A binder for the DUF4352 domain-containing protein from Dyella choica has to deal with mixed chemistry. The site combines an exposed loop, where acidic and hydroxyl groups alternate with greasy side chains, with short stretches of strand and a largely hydrophobic helix. The problem is to cover the nonpolar surface without stranding the polar groups within it. Nothing here is measured: all structures and outcomes come from a predictive model.

Target sequence: MMLIANRARTLILSASVLIMGCAIAKPTTVSLSAGGIQASAKLGKASINSATQAHFVHAQLTLDDKAGKLKAVNLNCFVLVLNEITSDEIHVDSMASVLTDPYPADAKGRIQVPVYWVFSAQNPVDISLLPTARLSIRPGMSSCFHY

Starting design, a 77-residue minibinder: MKKTISREELKELVERHFKYMLPHYKFKGLSDDEIKDKVRDQIELELLPMMGFTQEEIDDIYDVMLELIDEVYEEFN

Computed backbone of the complex, before any changes:
């Protein structure tokens, strides 16, 4: 059974060469489950702010409360972690400033919002490693989900 | 050379801001005037500079931006 599984993995690796070609056309998605909330971020462009040298990592953030009870979320709870470096700020893509108040969910307890994470120049990141990023909850935050 | 933005591109920027931020502003209980002022400040003082516009370039389009904020707000309300 293990040998058959290993041979199937070898065939999958050959097909994975073709799939890797298709994956080049597909953006990276990172996910997290926390407190009954399914969160995912479809990562997009990364850019460097020329004045500050900070890296901006754009994403489409989706939050879904399967129970449908989520009323709002503190977006600042969500961080992107890249090579053990944690992002500083999250912004709604249409805003340059950080939101200090919760962002509302729709009537079904869902949020879909374009965001960007900021990595300050004091903690340089290698953006070529974006495919290894993970989505996480900022440590010490106590009021992330509002029901 | 001065950086420019077409009226259509500026309208799309304003529409995108209202699409994703109007629910938040309404959730906070902001009045119509407070919402329009907040949107103006975000676009003029934060978004356009982040896009590389200088204050001179922003000043050139300021009146059009105000018109678009009013126009788009009425479309969303």
């Amino acid at each position: 059974m293990m040998l058959i599984a290993n041979r199937a993995r070898t065939l999958i690796l050959s097909a994975s060469v073709l799939i890797m070609g298709c994956a080049i056309a597909k953006p990276t998605t990172v996910s997290l489950s926390a407190g009954g909330i399914q969160a995912s971020a479809k990562l997009g462009k990364a850019s460097i702010n020329s004045a500050t040298q900070a890296h901006f990592v754009h994403a489409q953030l989706t939050l879904d409360d399967k129970a449908g009870k989520l009323k709002a979320v503190n977006l600042n709870c969500f961080v992107l972690v890249l090579n053990e470096i944690t992002s500083d700020e999250i912004h709604v893509d249409s805003m340059a400033s950080v939101l200090t108040d919760p962002y509302p969910a729709d009537a079904k307890g869902r949020i879909q919002v374009p965001v960007y994470w900021v990595f300050s120049a004091q903690n340089p990141v290698d953006i070529s490693l974006l495919p290894t990023a993970r989505l996480s909850i900022r440590p010490g935050m106590s009021s992330c989900f509002h029901y | 050379m001065k950086k420019t933005i077409s009226r259509e591109e500026l309208k799309e920027l304003v529409e995108r801001h209202f699409k994703y931020m109007l629910p938040h502003y309404k959730f906070k209980g902001l009045s119509d005037d407070e919402i329009k002022d907040k949107v103006r400040d975000q676009i003029e003082l934060e978004l356009l500079p982040m896009m590389g516009f200088t204050q001179e370039e922003i000043d050139d389009i300021y009146d059009v931006m105000l018109e678009l904020i009013d126009e788009v707000y009425e479309e969303f309300n």

At the outset, the binder's first helix runs along the target's loop from D93 to P104, and its second helix meets that loop between S94 and S97. Each variant is built on and compared with the template, meaning the best design up to that point.

## Variant 1: H24W

The binder's H24, in helix 1, rests against the target's L99, Y103 and P104 and hydrogen bonds to the backbone of D101. Tryptophan here is predicted to diminish binding, and the template stays. The model cannot place this variant reliably, so there are no new contacts to read. The fused indole may be too broad for this bend in the loop.

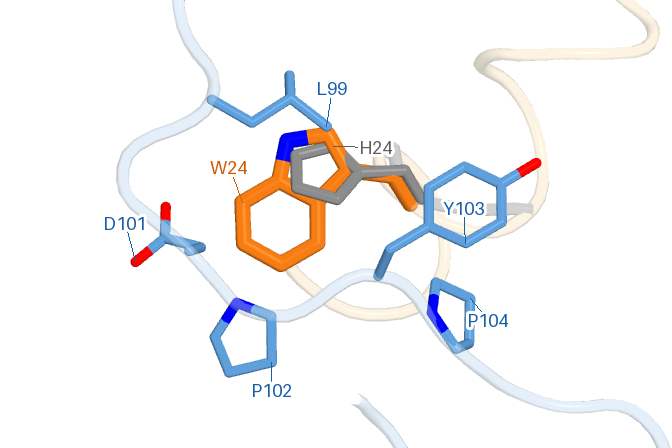
H24W laid onto the template's pose near target L99, D101, Y103 and P104, with the old side chain gray, the new one orange and target residues blue. Here and below, any dashes link polar atoms that lie close in one sampled model; the text follows the consensus of the predictions, so the two can differ.

## Variant 2: F27Y and Q42E

In helix 1, F27 touches the target's A72 and P104. In helix 2, Q42 lies against the target's M95 and hydrogen bonds to S97. Together, the changes are predicted to boost binding greatly, and both enter the template.

Y27 keeps the same partners, while E42 keeps M95 but gives up the bond to S97. The binder's E46 now bonds to the target's S97 and the backbone of A96, and the binder's H17 moves its bond from the backbone of target S94 to the side chain. This reorganized polar network may explain the gain, but neither change can be credited alone.

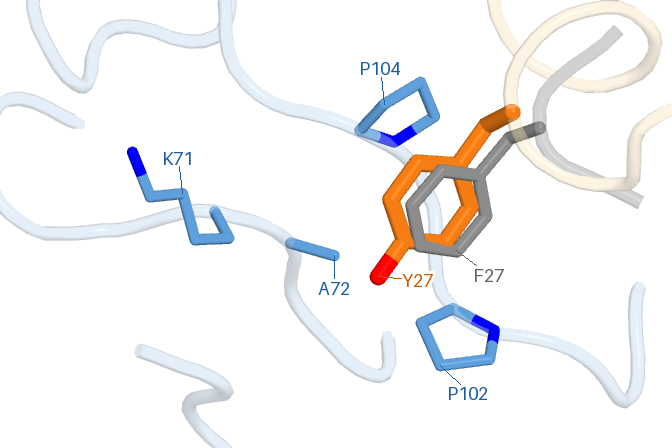
F27Y beside target K71, A72, P102 and P104.

## Variant 3: Y20K

The helix 1 residue Y20 covers the target's V113 and P114 and makes a backbone hydrogen bond with Y103. The calculation strongly disfavors lysine, yielding no dependable complex, so tyrosine stays. A flexible, charged chain is probably a poor substitute for a flat ring over valine and proline.

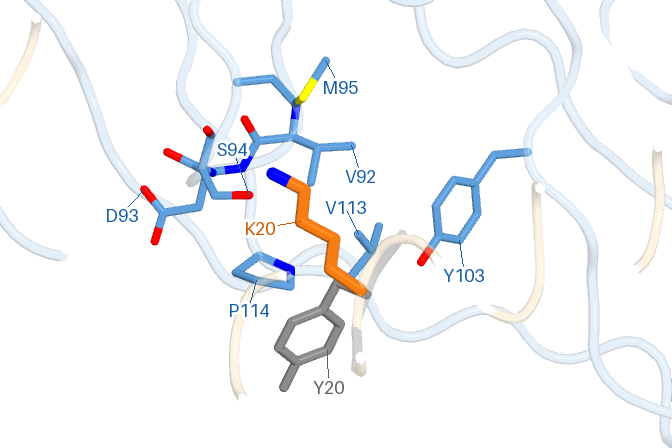
Y20K laid onto the template's pose near target Y103, V113 and P114.

## Variant 4: E46Y

From helix 2, E46 touches the target's A96 and hydrogen bonds to the backbone of A96 and S97, as well as the S97 side chain. Tyrosine is predicted to be damaging and is not kept.

Y46 lies against both residues but bonds to neither. The binder's E42 takes over the backbone bonds, while H17 reverts to the backbone of target S94 and loses its close fit against S94 and M95. The loop seems to seek a carboxylate here, and borrowing one from position 42 apparently costs contact elsewhere.

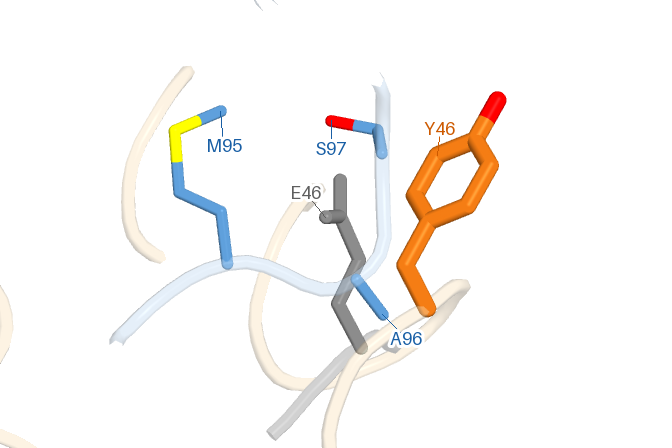
E46Y beside target M95, A96 and S97.

## Variant 5: Y27V

The binder's Y27 reaches the target's A72 and P104 at one end of the interface. With valine, predicted binding is sharply diminished, and the template is unchanged. No trustworthy pose emerges. Phenylalanine and tyrosine both span these two loop residues, whereas valine is probably too short, and its branching also suits a helix less well.

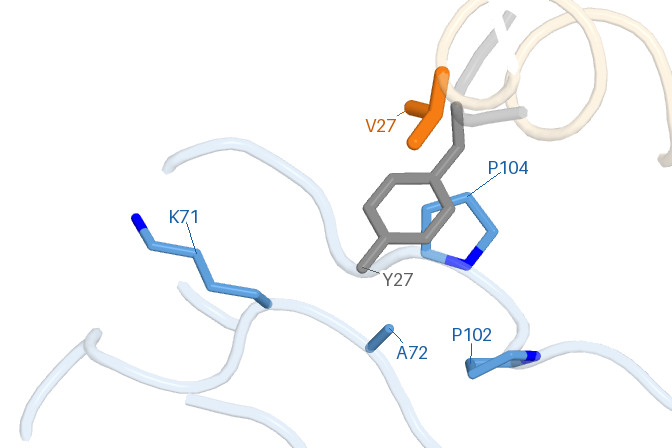
Y27V laid onto the template's pose near target A72 and P104.

## Variant 6: R16A and M50Q

R16 in helix 1 forms a salt bridge with the target's D93, and M50 in helix 2 nestles against the target's S94, M95, A96 and Y116. The pair of changes is predicted to be severely damaging, and neither is retained. The binder's placement becomes uncertain. Alanine removes most of a long side chain and glutamine puts a polar amide into a largely nonpolar contact, so either or both could be responsible.

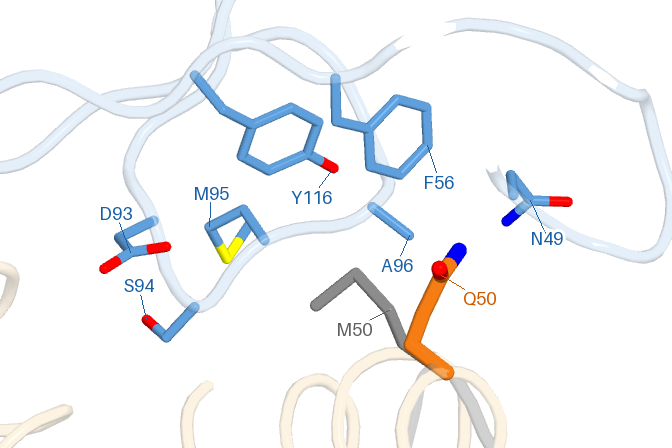
M50Q laid onto the template's pose near target S94, M95, A96 and Y116.

## Variant 7: M50F

Here M50 changes alone, from the same seat against target S94, M95, A96 and Y116. Phenylalanine is heavily disfavored by the calculation, so methionine remains. F50 touches only the target's F56, abandoning the earlier partners. Hydrophobicity is evidently not enough: a rigid ring probably cannot follow the loop as a flexible methionine does.

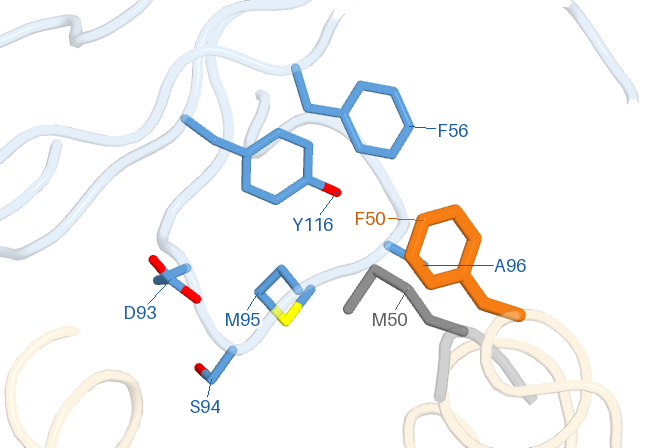
M50F among target F56, S94, M95, A96 and Y116.

## Variant 8: R16F

This change replaces the helix 1 arginine whose one steady contact is the salt bridge to target D93. It is predicted to be advantageous, and F16 joins the template.

The pose shifts, and the ring settles between the target's helix (A5, A8, R9 and I12) and its D93, S94 and P114. The binder's E12 also picks up target R7, through a salt bridge, and A8. An exposed ion pair is often worth little because water competes for both charges, and burying a ring between helix and loop plausibly more than repays its loss.

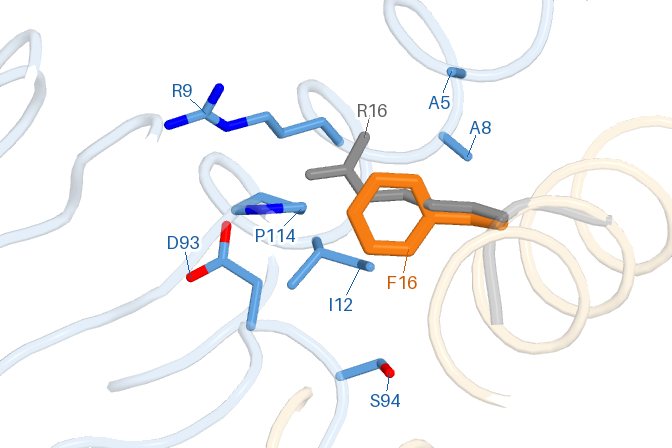
R16F, with the old binder laid onto the new pose, among target A8, R9, I12, D93 and P114.

## Variant 9: Y20D and L47H

Y20 still covers the target's V113 and P114 and makes its backbone bond with Y103, while L47 in helix 2 meets the target's I12 and S94. The calculation disfavors this combination by a wide margin, and the template stands. With no credible pose, the blame cannot be divided. Both changes bring polar groups to nonpolar contacts, and aspartate at 20 echoes the earlier result with lysine.

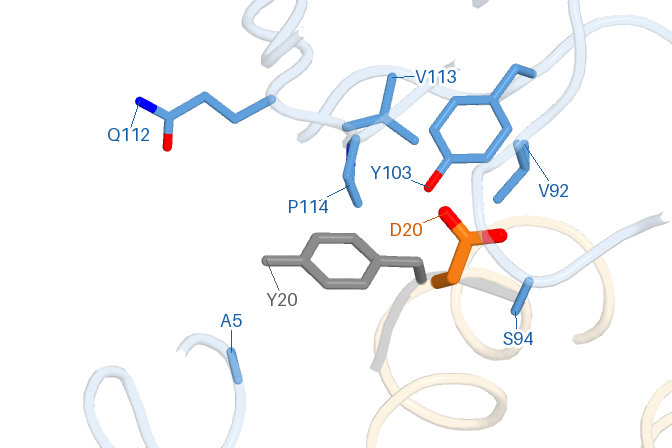
Y20D laid onto the template's pose near target Y103, V113 and P114.

## Variant 10: H17Y

The binder's H17, in helix 1, hydrogen bonds to the target's S94 and fits against S94 and M95. Tyrosine is predicted to diminish binding drastically and is dropped. The model no longer settles on a docking arrangement. The longer ring probably crowds the loop, with its hydroxyl projecting past the point where the histidine nitrogen meets the serine.

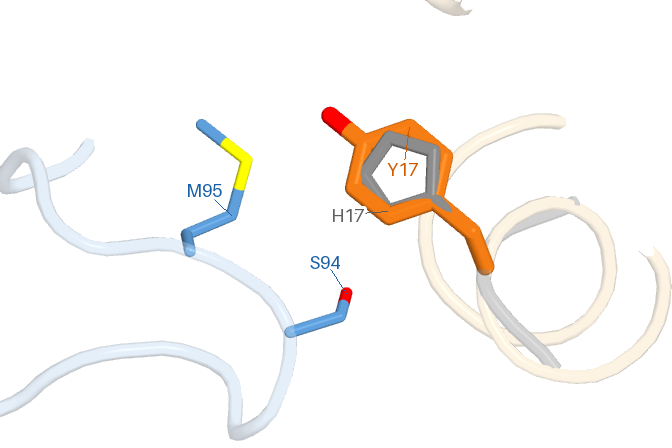
H17Y laid onto the template's pose near target S94 and M95.

## Variant 11: H24Y

In the current template, H24 contacts the target's L99, Y103 and P104, without its original bond to D101. A tyrosine at this position is predicted to boost binding, and it is carried forward.

Y24 keeps those neighbors, extends to the target's D101 and P102, and hydrogen bonds to the D101 backbone. A single ring tipped with a hydroxyl seems to fill this bend while satisfying its backbone. Tryptophan, tried on an earlier template, suggests that shape matters more than sheer size.

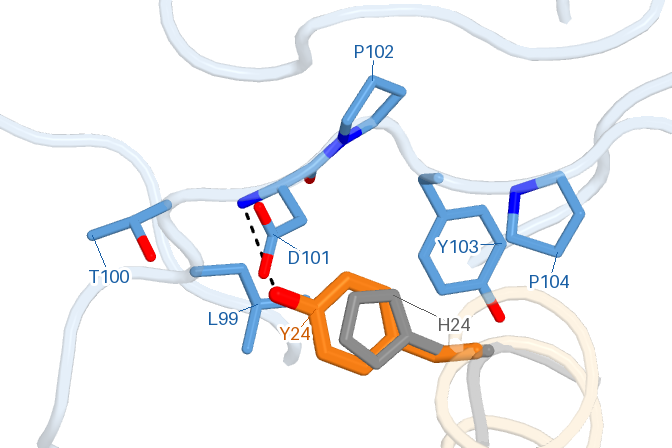
H24Y beside target L99, D101, P102, Y103 and P104.

## Variant 12: E42L

The only steady partner of the binder's E42 is the target's M95. Leucine is predicted to be highly damaging, so glutamate stays.

L42 still touches M95, but the binder's E46 loses its bonds to the backbone of target A96 and S97, and H17 loses contact with M95. The cost thus appears indirect. Glutamate may help hold its neighbors in register with the loop, though the contacts do not show how.

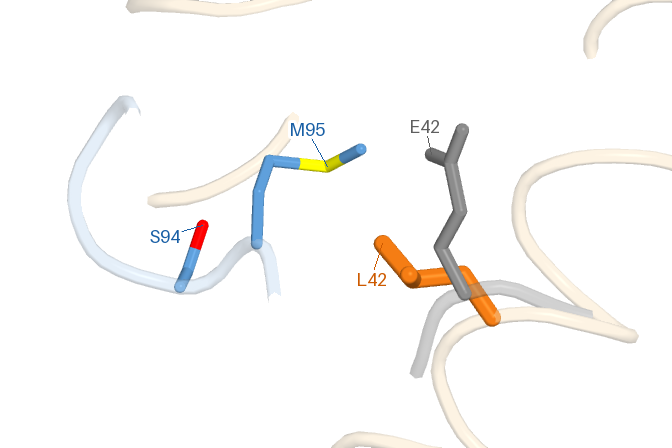
E42L beside target S94 and M95.

## Variant 13: K19Q

K19 in helix 1 has no lasting contact with the target. Glutamine is predicted to be tolerated, with essentially no effect, and the template keeps its lysine. Q19 finds no partner either, as expected when one polar side chain replaces another outside the contact surface.

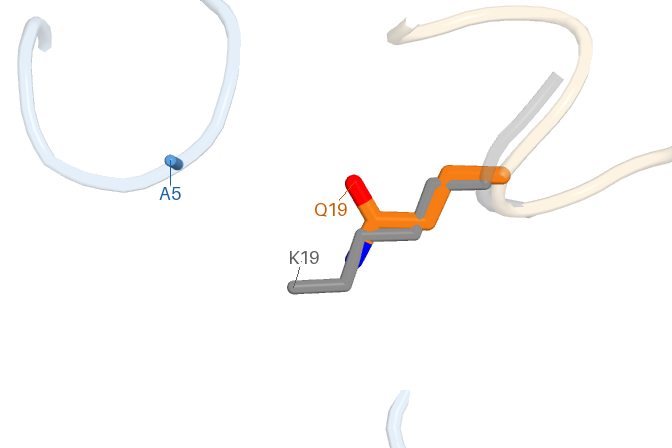
K19Q near target A5.

## Variant 14: M50F

This change returns on a template that now carries F16 and Y24, where M50 lies along the target's S94, M95 and A96. It is predicted to diminish binding, and methionine is retained. The pose shifts, and F50 touches the target's F56 and A96 but leaves S94 and M95. The penalty is milder than before, yet the ring again seems unable to follow the loop.

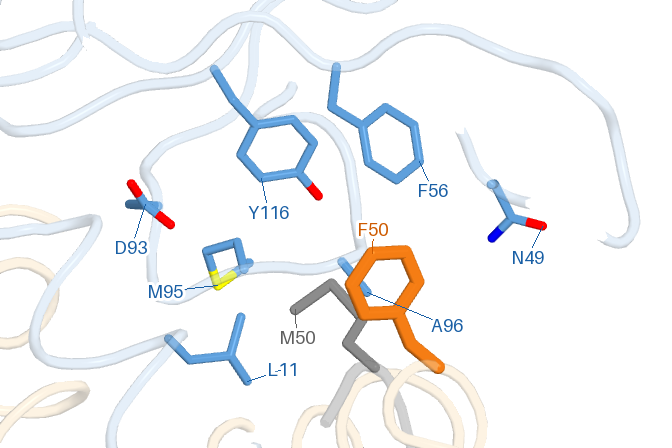
M50F among target F56, M95, A96 and Y116.

## Variant 15: E9D

In helix 1, E9 only grazes the target's L11. The calculation is indifferent to aspartate, and the template is left as it is. D9 touches L11 and forms a salt bridge with the target's R7. At this exposed edge, the new ion pair may merely offset the water it displaces.

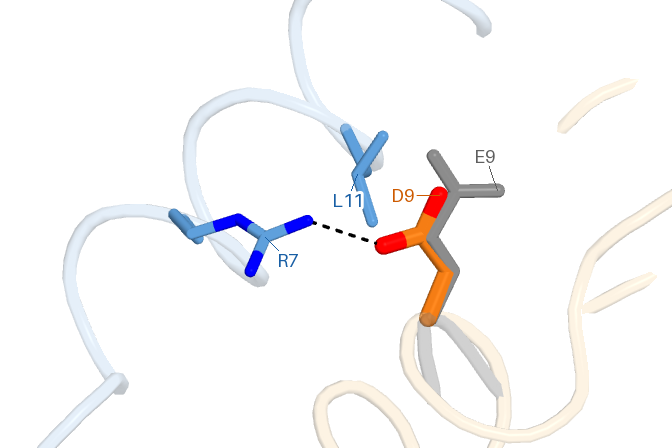
E9D beside target R7 and L11.

## Variant 16: L13F and E15L

Both positions are in helix 1, where L13 fits against the target's A8, L11 and I12, and E15 has no regular partner. The calculation disfavors the pair, and neither is adopted. Neither F13 nor L15 holds a contact with the target. Losing leucine's fit against the target helix is the likelier cause, although the changes are not tested separately.

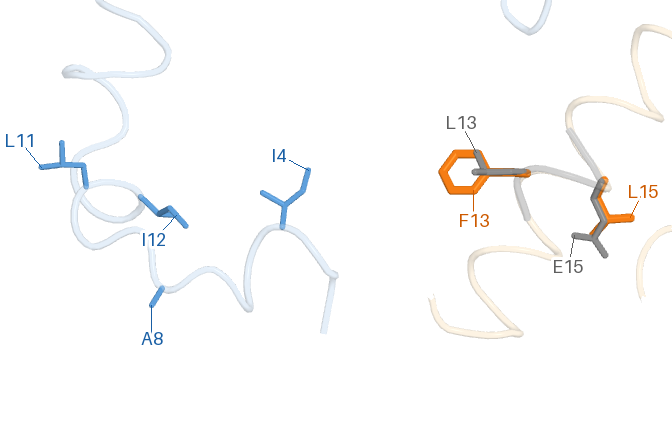
L13F and E15L near target I4, A8, L11 and I12.

## The resulting design

The best design overall is variant 11, carrying R16F, H24Y, F27Y and Q42E. It is predicted to bind far better than the start, and its interface is modelled with confidence.

Final sequence: MKKTISREELKELVEFHFKYMLPYYKYKGLSDDEIKDKVRDEIELELLPMMGFTQEEIDDIYDVMLELIDEVYEEFN

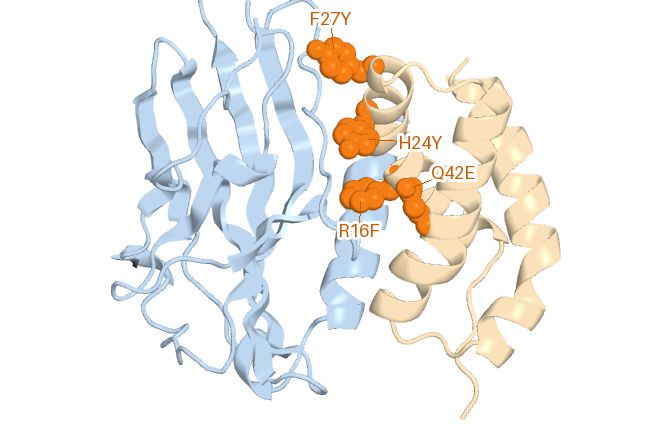
The final complex, with the target pale blue, the binder pale orange and the side chains that differ from the start as orange spheres.

## What this target wants

The predictions favor a row of rings along the binder's first helix: F16 between the target's helix and loop, Y20 over V113 and P114, Y24 in the bend from L99 to P104, and an aromatic at 27 reaching A72 and P104. Within that row, they favor a compact hydrogen-bonding histidine at 17 for target S94. In the second helix, they favor glutamate at 46 for the target's A96 and S97, glutamate beside it at 42, and flexible methionine at 50.

The binder's L13, L47 and M51 cover the target helix, M21 adds nonpolar contact with target V92, M95 and L99, and K28 pairs with target D101, though none of these is tested alone. The calculation argues against charge at binder position 20, a short side chain at 27, leucine at 42, and bulkier rings such as tyrosine at 17 or 46, tryptophan at 24 and phenylalanine at 50. Conservative polar swaps at 9 and 19 are predicted to matter little.